# Shaping a minibinder against a bacterial histidine phosphatase family protein

The binder covered a pocket lined with arginines and histidines on its target, a bacterial histidine phosphatase family protein. It also spread over the surrounding surface, where a tryptophan and several small hydrophobic side chains lay among charged residues.

Target sequence: MKKLLVMRHGKSDWSQQADDFDRPLNKRGRGDLPHVARMLGAVESGLPDLVISSSSQRARETATGVVQALGSHLDILFQDSLYLAGVGAIRQALGGAGKDVDSVLLIGHNPGLEEWIAHLCGARVRLPTAAVAHLLLAVDAWSEVGDDCGQLQWLVIPRLIKAIGLP

Starting binder, 66 residues: QTLYEFLRQRDPEMNPEFARARAEYFEQNPEKANGDGDDDDYSGLPFDPNDEDMIALARLYLKQQQ

A model of the two together, with the target as the first chain:
């Protein structure tokens, strides 16, 4: 079994006309990350061994902010191919993870992340910014990840995490 | 190239009915590519029309048409 956490980047800043790749998080997006990290630390199977992230600015800030708030030295693999990626590029990025990696946090973009969850387990979900979905994958290696190999364990949104107020 | 073809080229495994619904929405509502991407606004569509990544894709498509 492999464990997959699928996270959408935090809410981004639309106030500038710069290239989309370079668009950063807004205040809400940055503020959500400590809450998400606290939730990940509190739940069973919430701590990843490896982070794989889109290299876009909003995804970079999300990945670094979550890892910093977790207070651990997790490796982050940034990949340009995950920027606004479809299912094929997501599968390729995950398929490259080593056999010794048991849990991956994948940070990326819609609609590809929502389609990926649907490919893994058949669930059509909404994954708003900073939301996290946890899937158990019935595979022994990341190269085996594909259609119908996963079961959705939970999906949480930052509004819920903040409303319940984890200690 | 249509927005539907653009989406399917980037993600051939995207569900074609959802790809068509997304493409038709933005073609019928081109001003939505100027939105701020508020993900929490659900209008009963099979996708979030204010999804900031989908808006980004729509903007990339429009740039490519230049």
């Amino acid at each position: 079994m492999k464990k997959l956490l699928v996270m959408r980047h935090g809410k981004s800043d639309w106030s500038q006309q710069a290239d989309d790749f370079d668009r950063p998080l807004n205040k809400r997006g940055r503020g959500d990350l400590p809450h998400v990290a606290r939730m990940l630390g509190a739940v069973e199977s919430g701590l990843p061994d490896l982070v794989i992230s889109s290299s876009s600015q909003r995804a970079r800030e999300t990945a670094t902010g979550v890892v910093q708030a977790l207070g651990s030295h997790l490796d982050i693999l940034f990949q340009d191919s995950l920027y606004l990626a479809g299912v094929g590029a997501i599968r390729q990025a995950l398929g490259g993870a080593g056999k010794d990696v048991d849990s991956v946090l994948l940070i990326g973009h819609n609609p590809g992340l929502e389609e990926w969850i649907a490919h893994l387990c058949g669930a059509r979900v909404r994954l708003p910014t900073a939301a996290v979905a946890h899937l158990l994958l019935a595979v022994d290696a990341w190269s085996e990840v594909g259609d119908d190999c996963g079961q959705l364990q939970w999906l949480v949104i930052p509004r819920l995490i903040k409303a319940i107020g984890l200690p | 190239q249509t927005l539907y073809e653009f989406l399917r080229q980037r993600d051939p495994e995207m569900n074609p009915e959802f790809a068509r619904a997304r493409a038709e929405y933005f073609e019928q509502n081109p001003e939505k590519a100027n939105g701020d991407g508020d993900d929490d606004d659900y209008s009963g569509l099979p996708f979030d029309p204010n999804d900031e990544d989908m808006i980004a894709l729509a903007r990339l498509y429009l740039k490519q048409q230049q």

The pocket included target R8, H9, R58, H109 and N110. Target W14, L84, V87 and P111 offered nonpolar surface, while K11, R91, R124 and R126 supplied further positive charge.

All structures and outcomes described here were predicted by computation, and none was tested in an experiment. Each design was built from and compared with the reference, meaning the best design so far, initially the starting binder. Changed residues always belong to the binder.

## 1. N15->D and M54->D

Loop residue N15 hydrogen-bonded through its backbone to target E115, while M54 in helix 4 had no consistent contact. In terms of predicted binding, the pair was a step backward from the reference. The variant could not be placed reliably on the target, so its contacts offered no explanation.

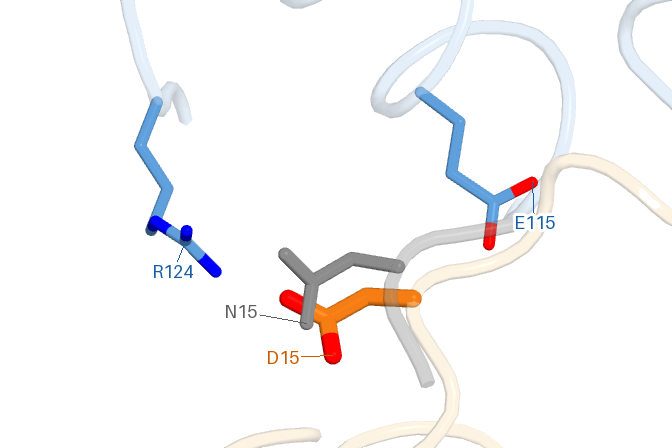
N15->D beside target E115 and R124, with the old side chain gray, the new one orange and target residues blue. Each close-up shows one of several predicted models, with close polar atoms joined by dashes; the text goes by what most predictions agree on, which may be fewer bonds.

## 2. R10->Q, E13->V and D53->F

R10 in helix 1 hydrogen-bonded to the backbone of target L84. Loop residue E13 touched target V87 and H119 and formed a salt bridge with R91. D53 in helix 4 formed salt bridges with target R8 and R58 and hydrogen bonds with H9, H109 and the N110 backbone.

The result was a large loss of predicted affinity, with no dependable binding geometry. Phenylalanine cannot replace a carboxylate's polar bonds, a likely cause, though the other changes may have contributed.

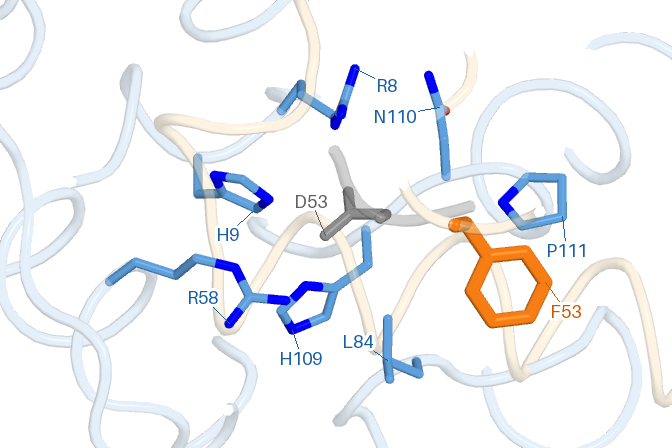
D53->F laid onto the reference pose, near target R8, H9, R58 and H109.

## 3. D11->N and G35->D

Loop residue D11 lay against target G86 and V87, hydrogen-bonding to the V87 backbone, while G35 only grazed target W14. On this prediction, the changes would make binding much weaker. The pose was uncertain. An amide may accept a backbone hydrogen bond less well than a carboxylate, and losing glycine may have restricted the other loop.

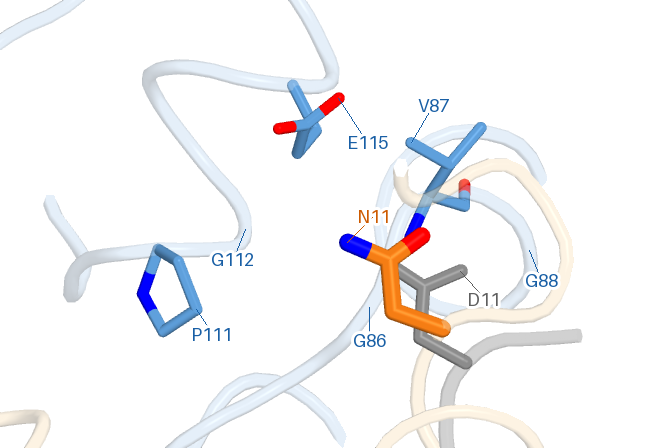
D11->N beside target G86, V87 and G88.

## 4. G37->F and A56->F

The backbone of loop residue G37 hydrogen-bonded to target K11, and A56 in helix 4 rested on target L84. With both changes, the computed affinity fell. No clear placement emerged, perhaps because one or both sites lacked room for an aromatic ring.

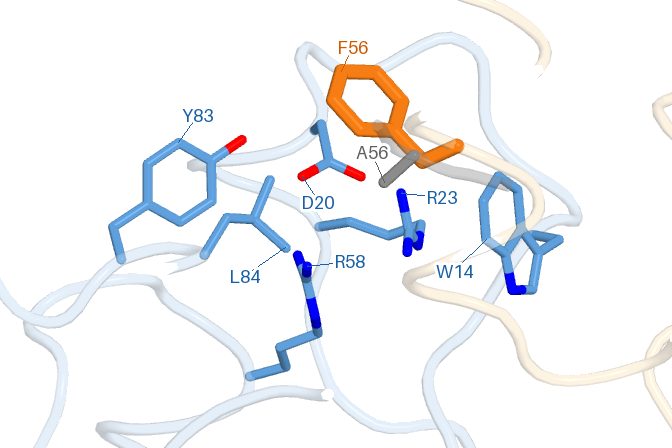
A56->F near target W14, Y83 and L84.

## 5. N15->M, D36->E and D40->N

Among these loop residues, N15 bonded through its backbone to target E115, D36 touched and hydrogen-bonded to target W14, and D40 formed salt bridges with target R28 and R159. With the changes, the binder's modelled hold loosened. Its position was unresolved, but removing a negative charge beside the arginines may have been part of the cost.

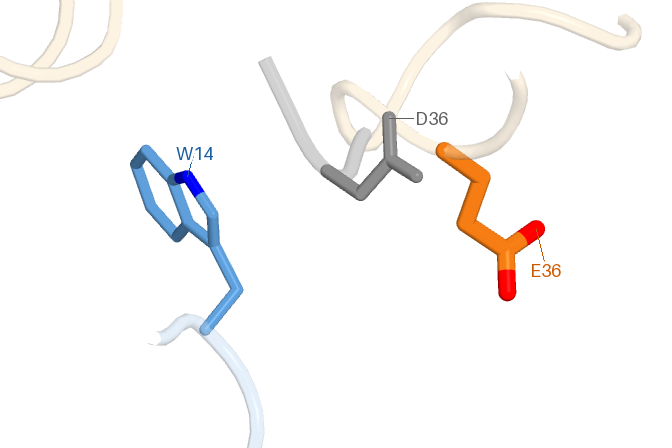
D36->E laid onto the reference pose, beside target W14.

## 6. M14->R and D53->R

Loop residue M14 lay against target P111 and E115, and D53 occupied the basic pocket. For predicted binding, this was a large step backward. No trustworthy pose was found. An arginine at position 53 would probably be repelled by target R8 and R58, although its effect was not isolated.

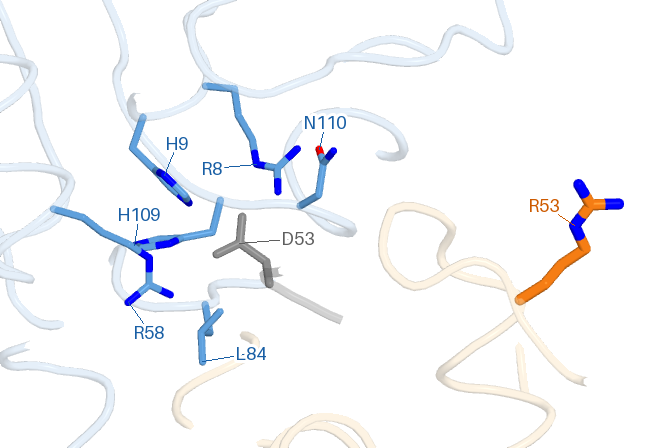
D53->R laid onto the reference pose, near target R8, R58 and H109.

## 7. D11->N and E13->G

D11 bonded to the backbone of target V87, and E13 paired with target R91. The variant showed a loss of predicted affinity, and its contacts could not be assigned. Glycine cannot make that salt bridge, so the changes may together have weakened this loop's attachment.

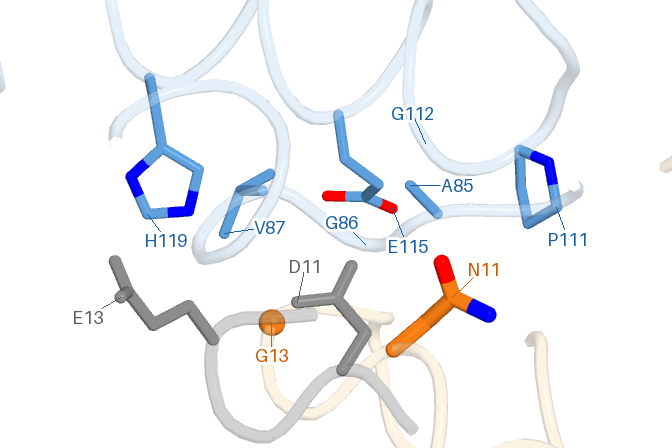
D11->N and E13->G near target G86, V87 and H119.

## 8. R10->D and D11->N

R10 and D11 hydrogen-bonded to the target backbone at L84 and V87, respectively. By this prediction, changing both would weaken binding. The geometry was again unsettled. D11->N had now appeared in three losing designs, which suggested a preference for aspartate, though always alongside another change.

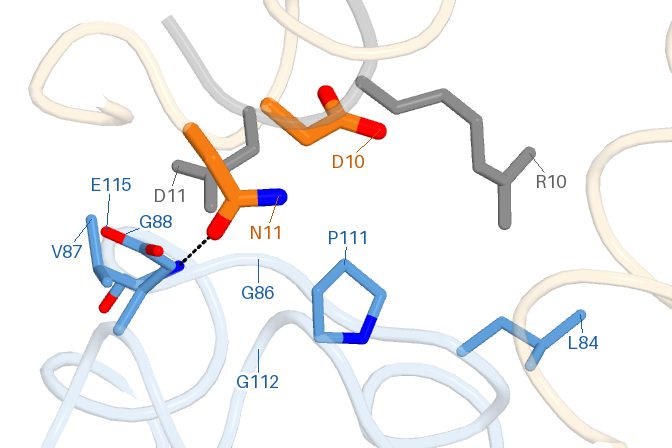
R10->D and D11->N near target L84, G86 and V87.

## 9. G37->Q, D51->Q and R59->W

G37 bonded to target K11, and R59 in helix 4 leaned on target W14. Loop residue D51 paired with target R8 and hydrogen-bonded to N110, close to the like charge of E114. With these changes, the expected affinity dropped. No firm pose resulted; possibly losing the salt bridge outweighed any relief from repulsion.

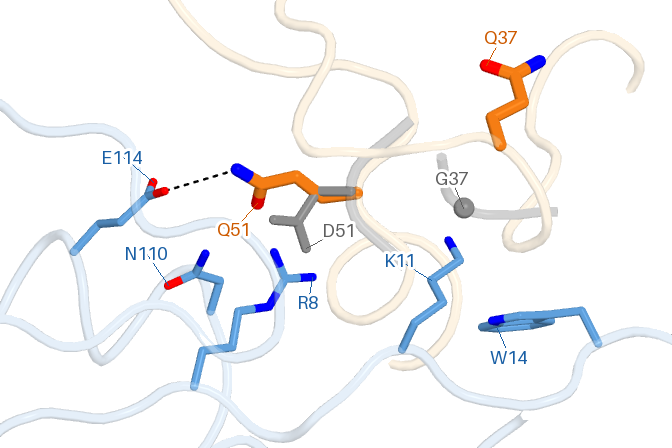
D51->Q and G37->Q with target R8, K11, N110 and E114.

## 10. D53->P and A56->K

D53 reached into the pocket, and A56 touched target L84 one helical turn later. With both replaced, the predicted hold loosened greatly, and the binder had no well-defined position. Proline removed the carboxylate and lysine added positive charge near a basic site, either of which could have hurt.

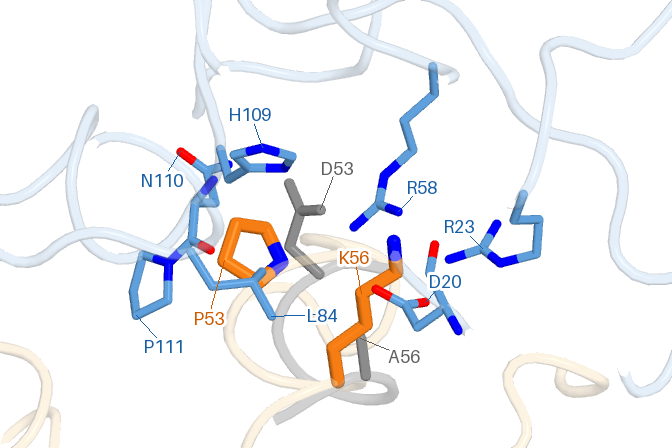
D53->P and A56->K laid onto the reference pose, near target R23, R58 and L84.

## 11. D53->L and L60->F

D53 paired with target R8 and R58, while L60, farther along helix 4, only brushed target L84. In modelled binding, this was a major step backward, and no reliable contacts could be read. Leucine resembles aspartate in shape but is nonpolar, suggesting that filling the pocket was not enough, although L60->F may have mattered too.

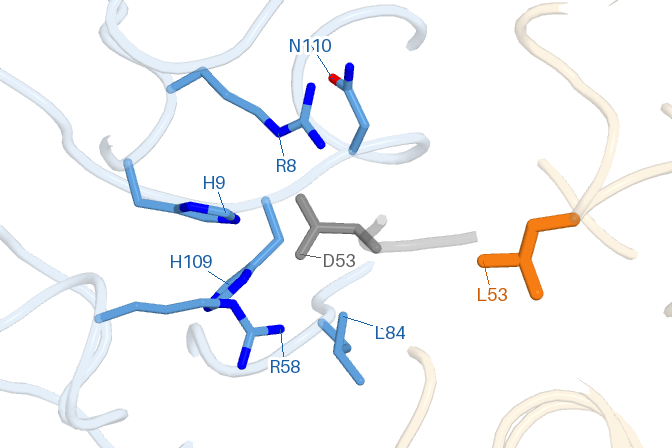
D53->L laid onto the reference pose, near target R8, H9, R58 and H109.

## 12. F18->Q and G37->P

F18 in helix 2 lay against target R124, and the G37 backbone bonded to target K11. This variant brought a gain in predicted affinity and became the reference, carrying both changes forward.

Q18 still touched target R124, while P37 gave up the K11 bond and settled against target W14. Elsewhere, binder D36 and D39 lost hydrogen bonds to target W14 and T129, respectively, and binder D40 lost its salt bridge to target R28. Proline may have compensated by stiffening the loop against the tryptophan, but glutamine could share the credit.

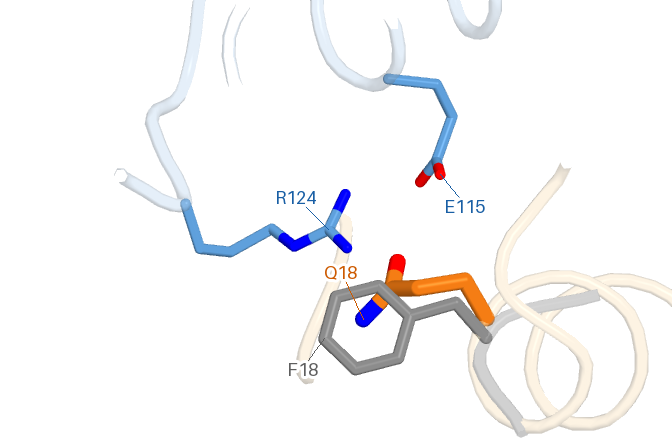
F18->Q beside target E115 and R124.

## 13. Q1->M, N15->D and D39->E

Terminal Q1 had no persistent contact, the N15 backbone bonded to target E115, and loop residue D39 paired with target R28 in this reference. On this prediction, the changes would make binding much stronger. All three passed into the new reference.

D15 kept the backbone bond and added a salt bridge to target R124, whereas neither M1 nor E39 held a steady contact. The new bridge was the most plausible explanation, though unproven. N15->D had also appeared in design 1, where M54->D or the earlier background may have masked a benefit.

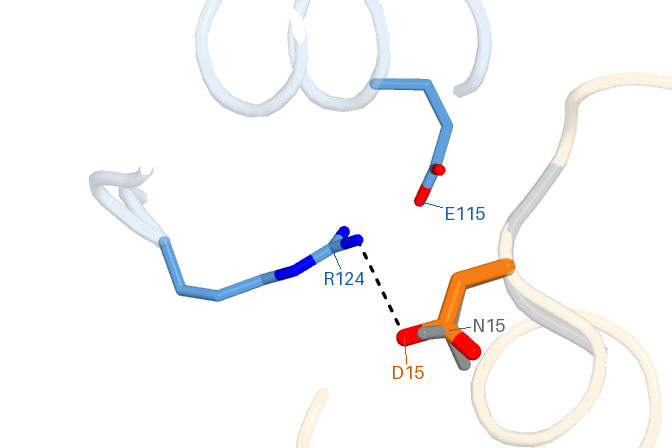
N15->D beside target E115 and R124.

## 14. D51->Y and D53->K

Both aspartates formed salt bridges with target R8, and D53 also reached target R58. With the changes, computed affinity fell sharply, and the pose became indeterminate. Trading two negative side chains for a bulky one and a positive one probably spoiled the charge match with the pocket.

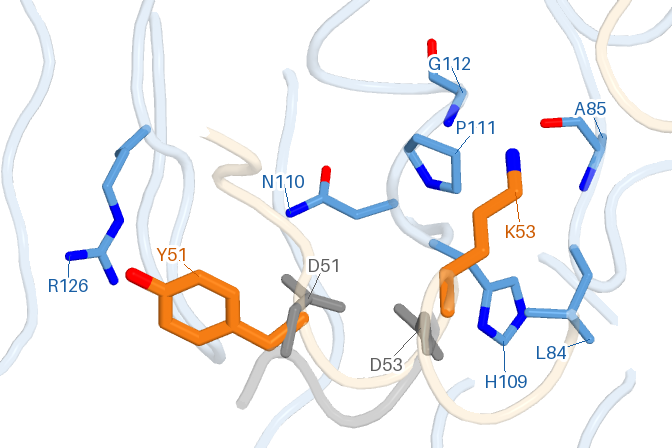
D51->Y and D53->K laid onto the reference pose, near target L84, H109 and N110.

## 15. D41->G and E52->N

Loop residue D41 made only glancing contact with target R126. E52 in helix 4 formed salt bridges with target K11 and R23, hydrogen-bonded to S12, and lay against H9, W14 and T129. With these changes, the modelled hold loosened greatly.

N52 kept the bonds to target S12 and the contact with W14, but lost the salt bridges and the remaining packing. G41 still skimmed target R126, and binder R59 now sat near the like charge of target R23. The shorter, neutral side chain at position 52 was the likelier cause.

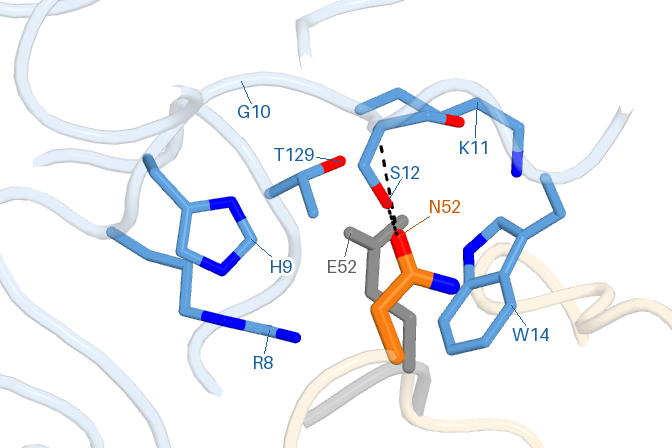
E52->N near target H9, K11, S12, W14 and T129.

## 16. D15->Y and D53->Y

D15 paired with target R124, and D53 with the pocket arginines. In predicted binding, the double change was a large step backward, leaving no credible pose. Tyrosine cannot form those salt bridges, and its ring may also have crowded the pocket.

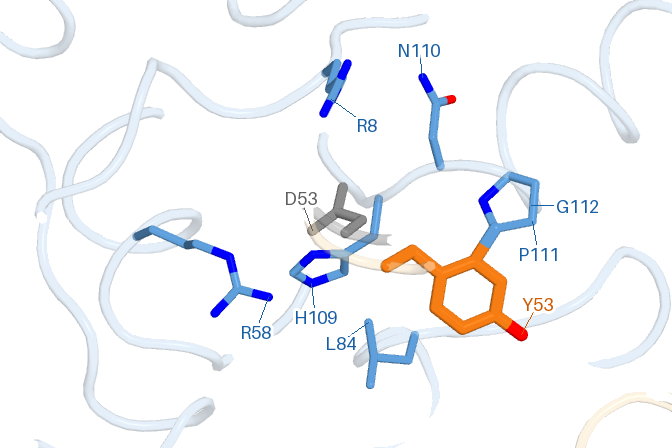
D53->Y near target R8, R58, H109 and N110.

## 17. R8->K and D38->E

Binder R8 in helix 1 had no stable contact, and loop residue D38 lightly touched target K11. The variant gave a gain in predicted affinity, and both changes entered the reference. Binder K8 still had no regular partner, E38 still only grazed target K11, and binder E52 lost its salt bridge to target R23. These contacts did not explain the gain.

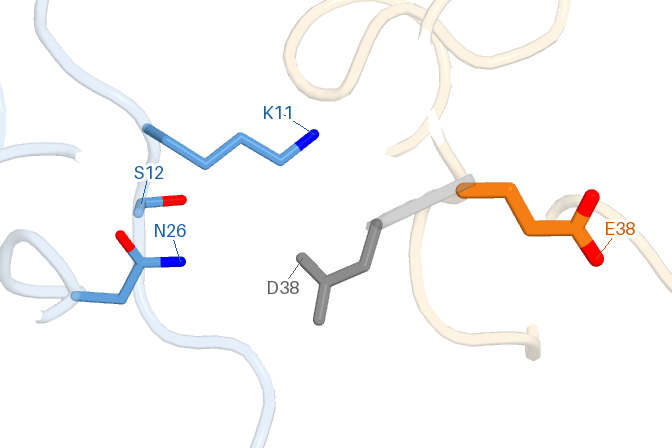
D38->E near target K11, S12 and N26.

## 18. D40->P, D48->R and E52->D

In the loop, D40 brushed target P128 and D48 rested against target R126. E52 paired with target K11, bonded to S12 and touched H9, W14 and T129. By this prediction, the changes would make binding much weaker.

D52 kept the salt bridge to target K11 and hydrogen-bonded to W14, but no longer reached H9, S12 or T129. R48 put positive charge beside target R126, and P40 had no lasting contact. Binder E13 and D15 lost backbone hydrogen bonds, although contacts appeared elsewhere, including binder R10 with target Y83. Shorter reach at position 52 and repulsion at position 48 may both have contributed.

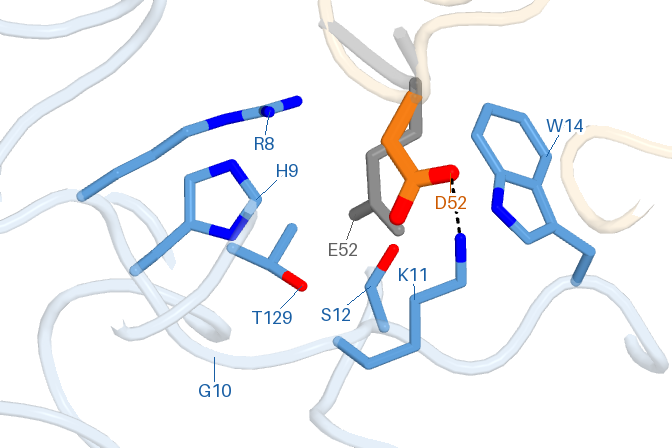
E52->D near target H9, K11, S12, W14 and T129.

## The best design and what the target favors

Design 17 was the best overall, with much stronger predicted binding than the start and a confidently modelled interface. It carried Q1->M, R8->K, N15->D, F18->Q, G37->P, D38->E and D39->E, and in this complex binder E39 did form a salt bridge with target R28.

Final sequence: MTLYEFLKQRDPEMDPEQARARAEYFEQNPEKANGDPEEDDYSGLPFDPNDEDMIALARLYLKQQQ

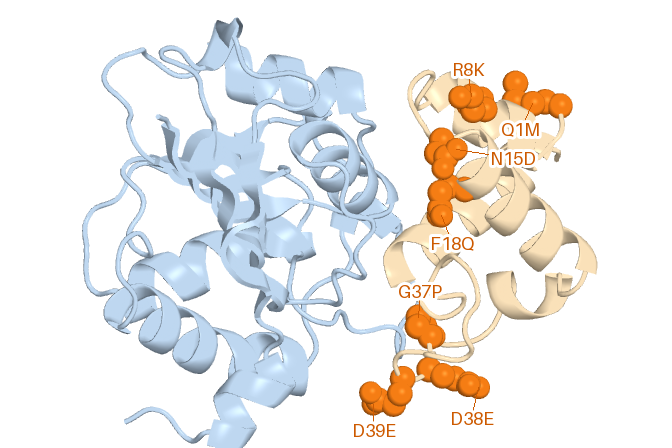
The final complex, with the target pale blue, the binder pale orange and side chains that differ from the start as orange spheres.

The predictions favored an acidic cluster at the pocket: binder D51 beside target R8, D53 paired with R8 and R58, and the longer E52 reaching K11 and S12. Farther out, they favored keeping binder D11 at the target V87 backbone and E13 beside R91, and adding aspartate at position 15 to meet R124. Nonpolar packing completed the interface, with binder P37 and I55 on target W14, M14 on P111, and L57 on L84 and P111.

Because every design combined changes, these assignments remain inferences. The predictions argued most strongly against replacing binder D53, since every design with an aromatic, aliphatic, basic or proline residue there fared far worse. They also discouraged shortening or neutralizing binder E52, neutralizing D11 or D51, and placing positive side chains beside the target's arginines.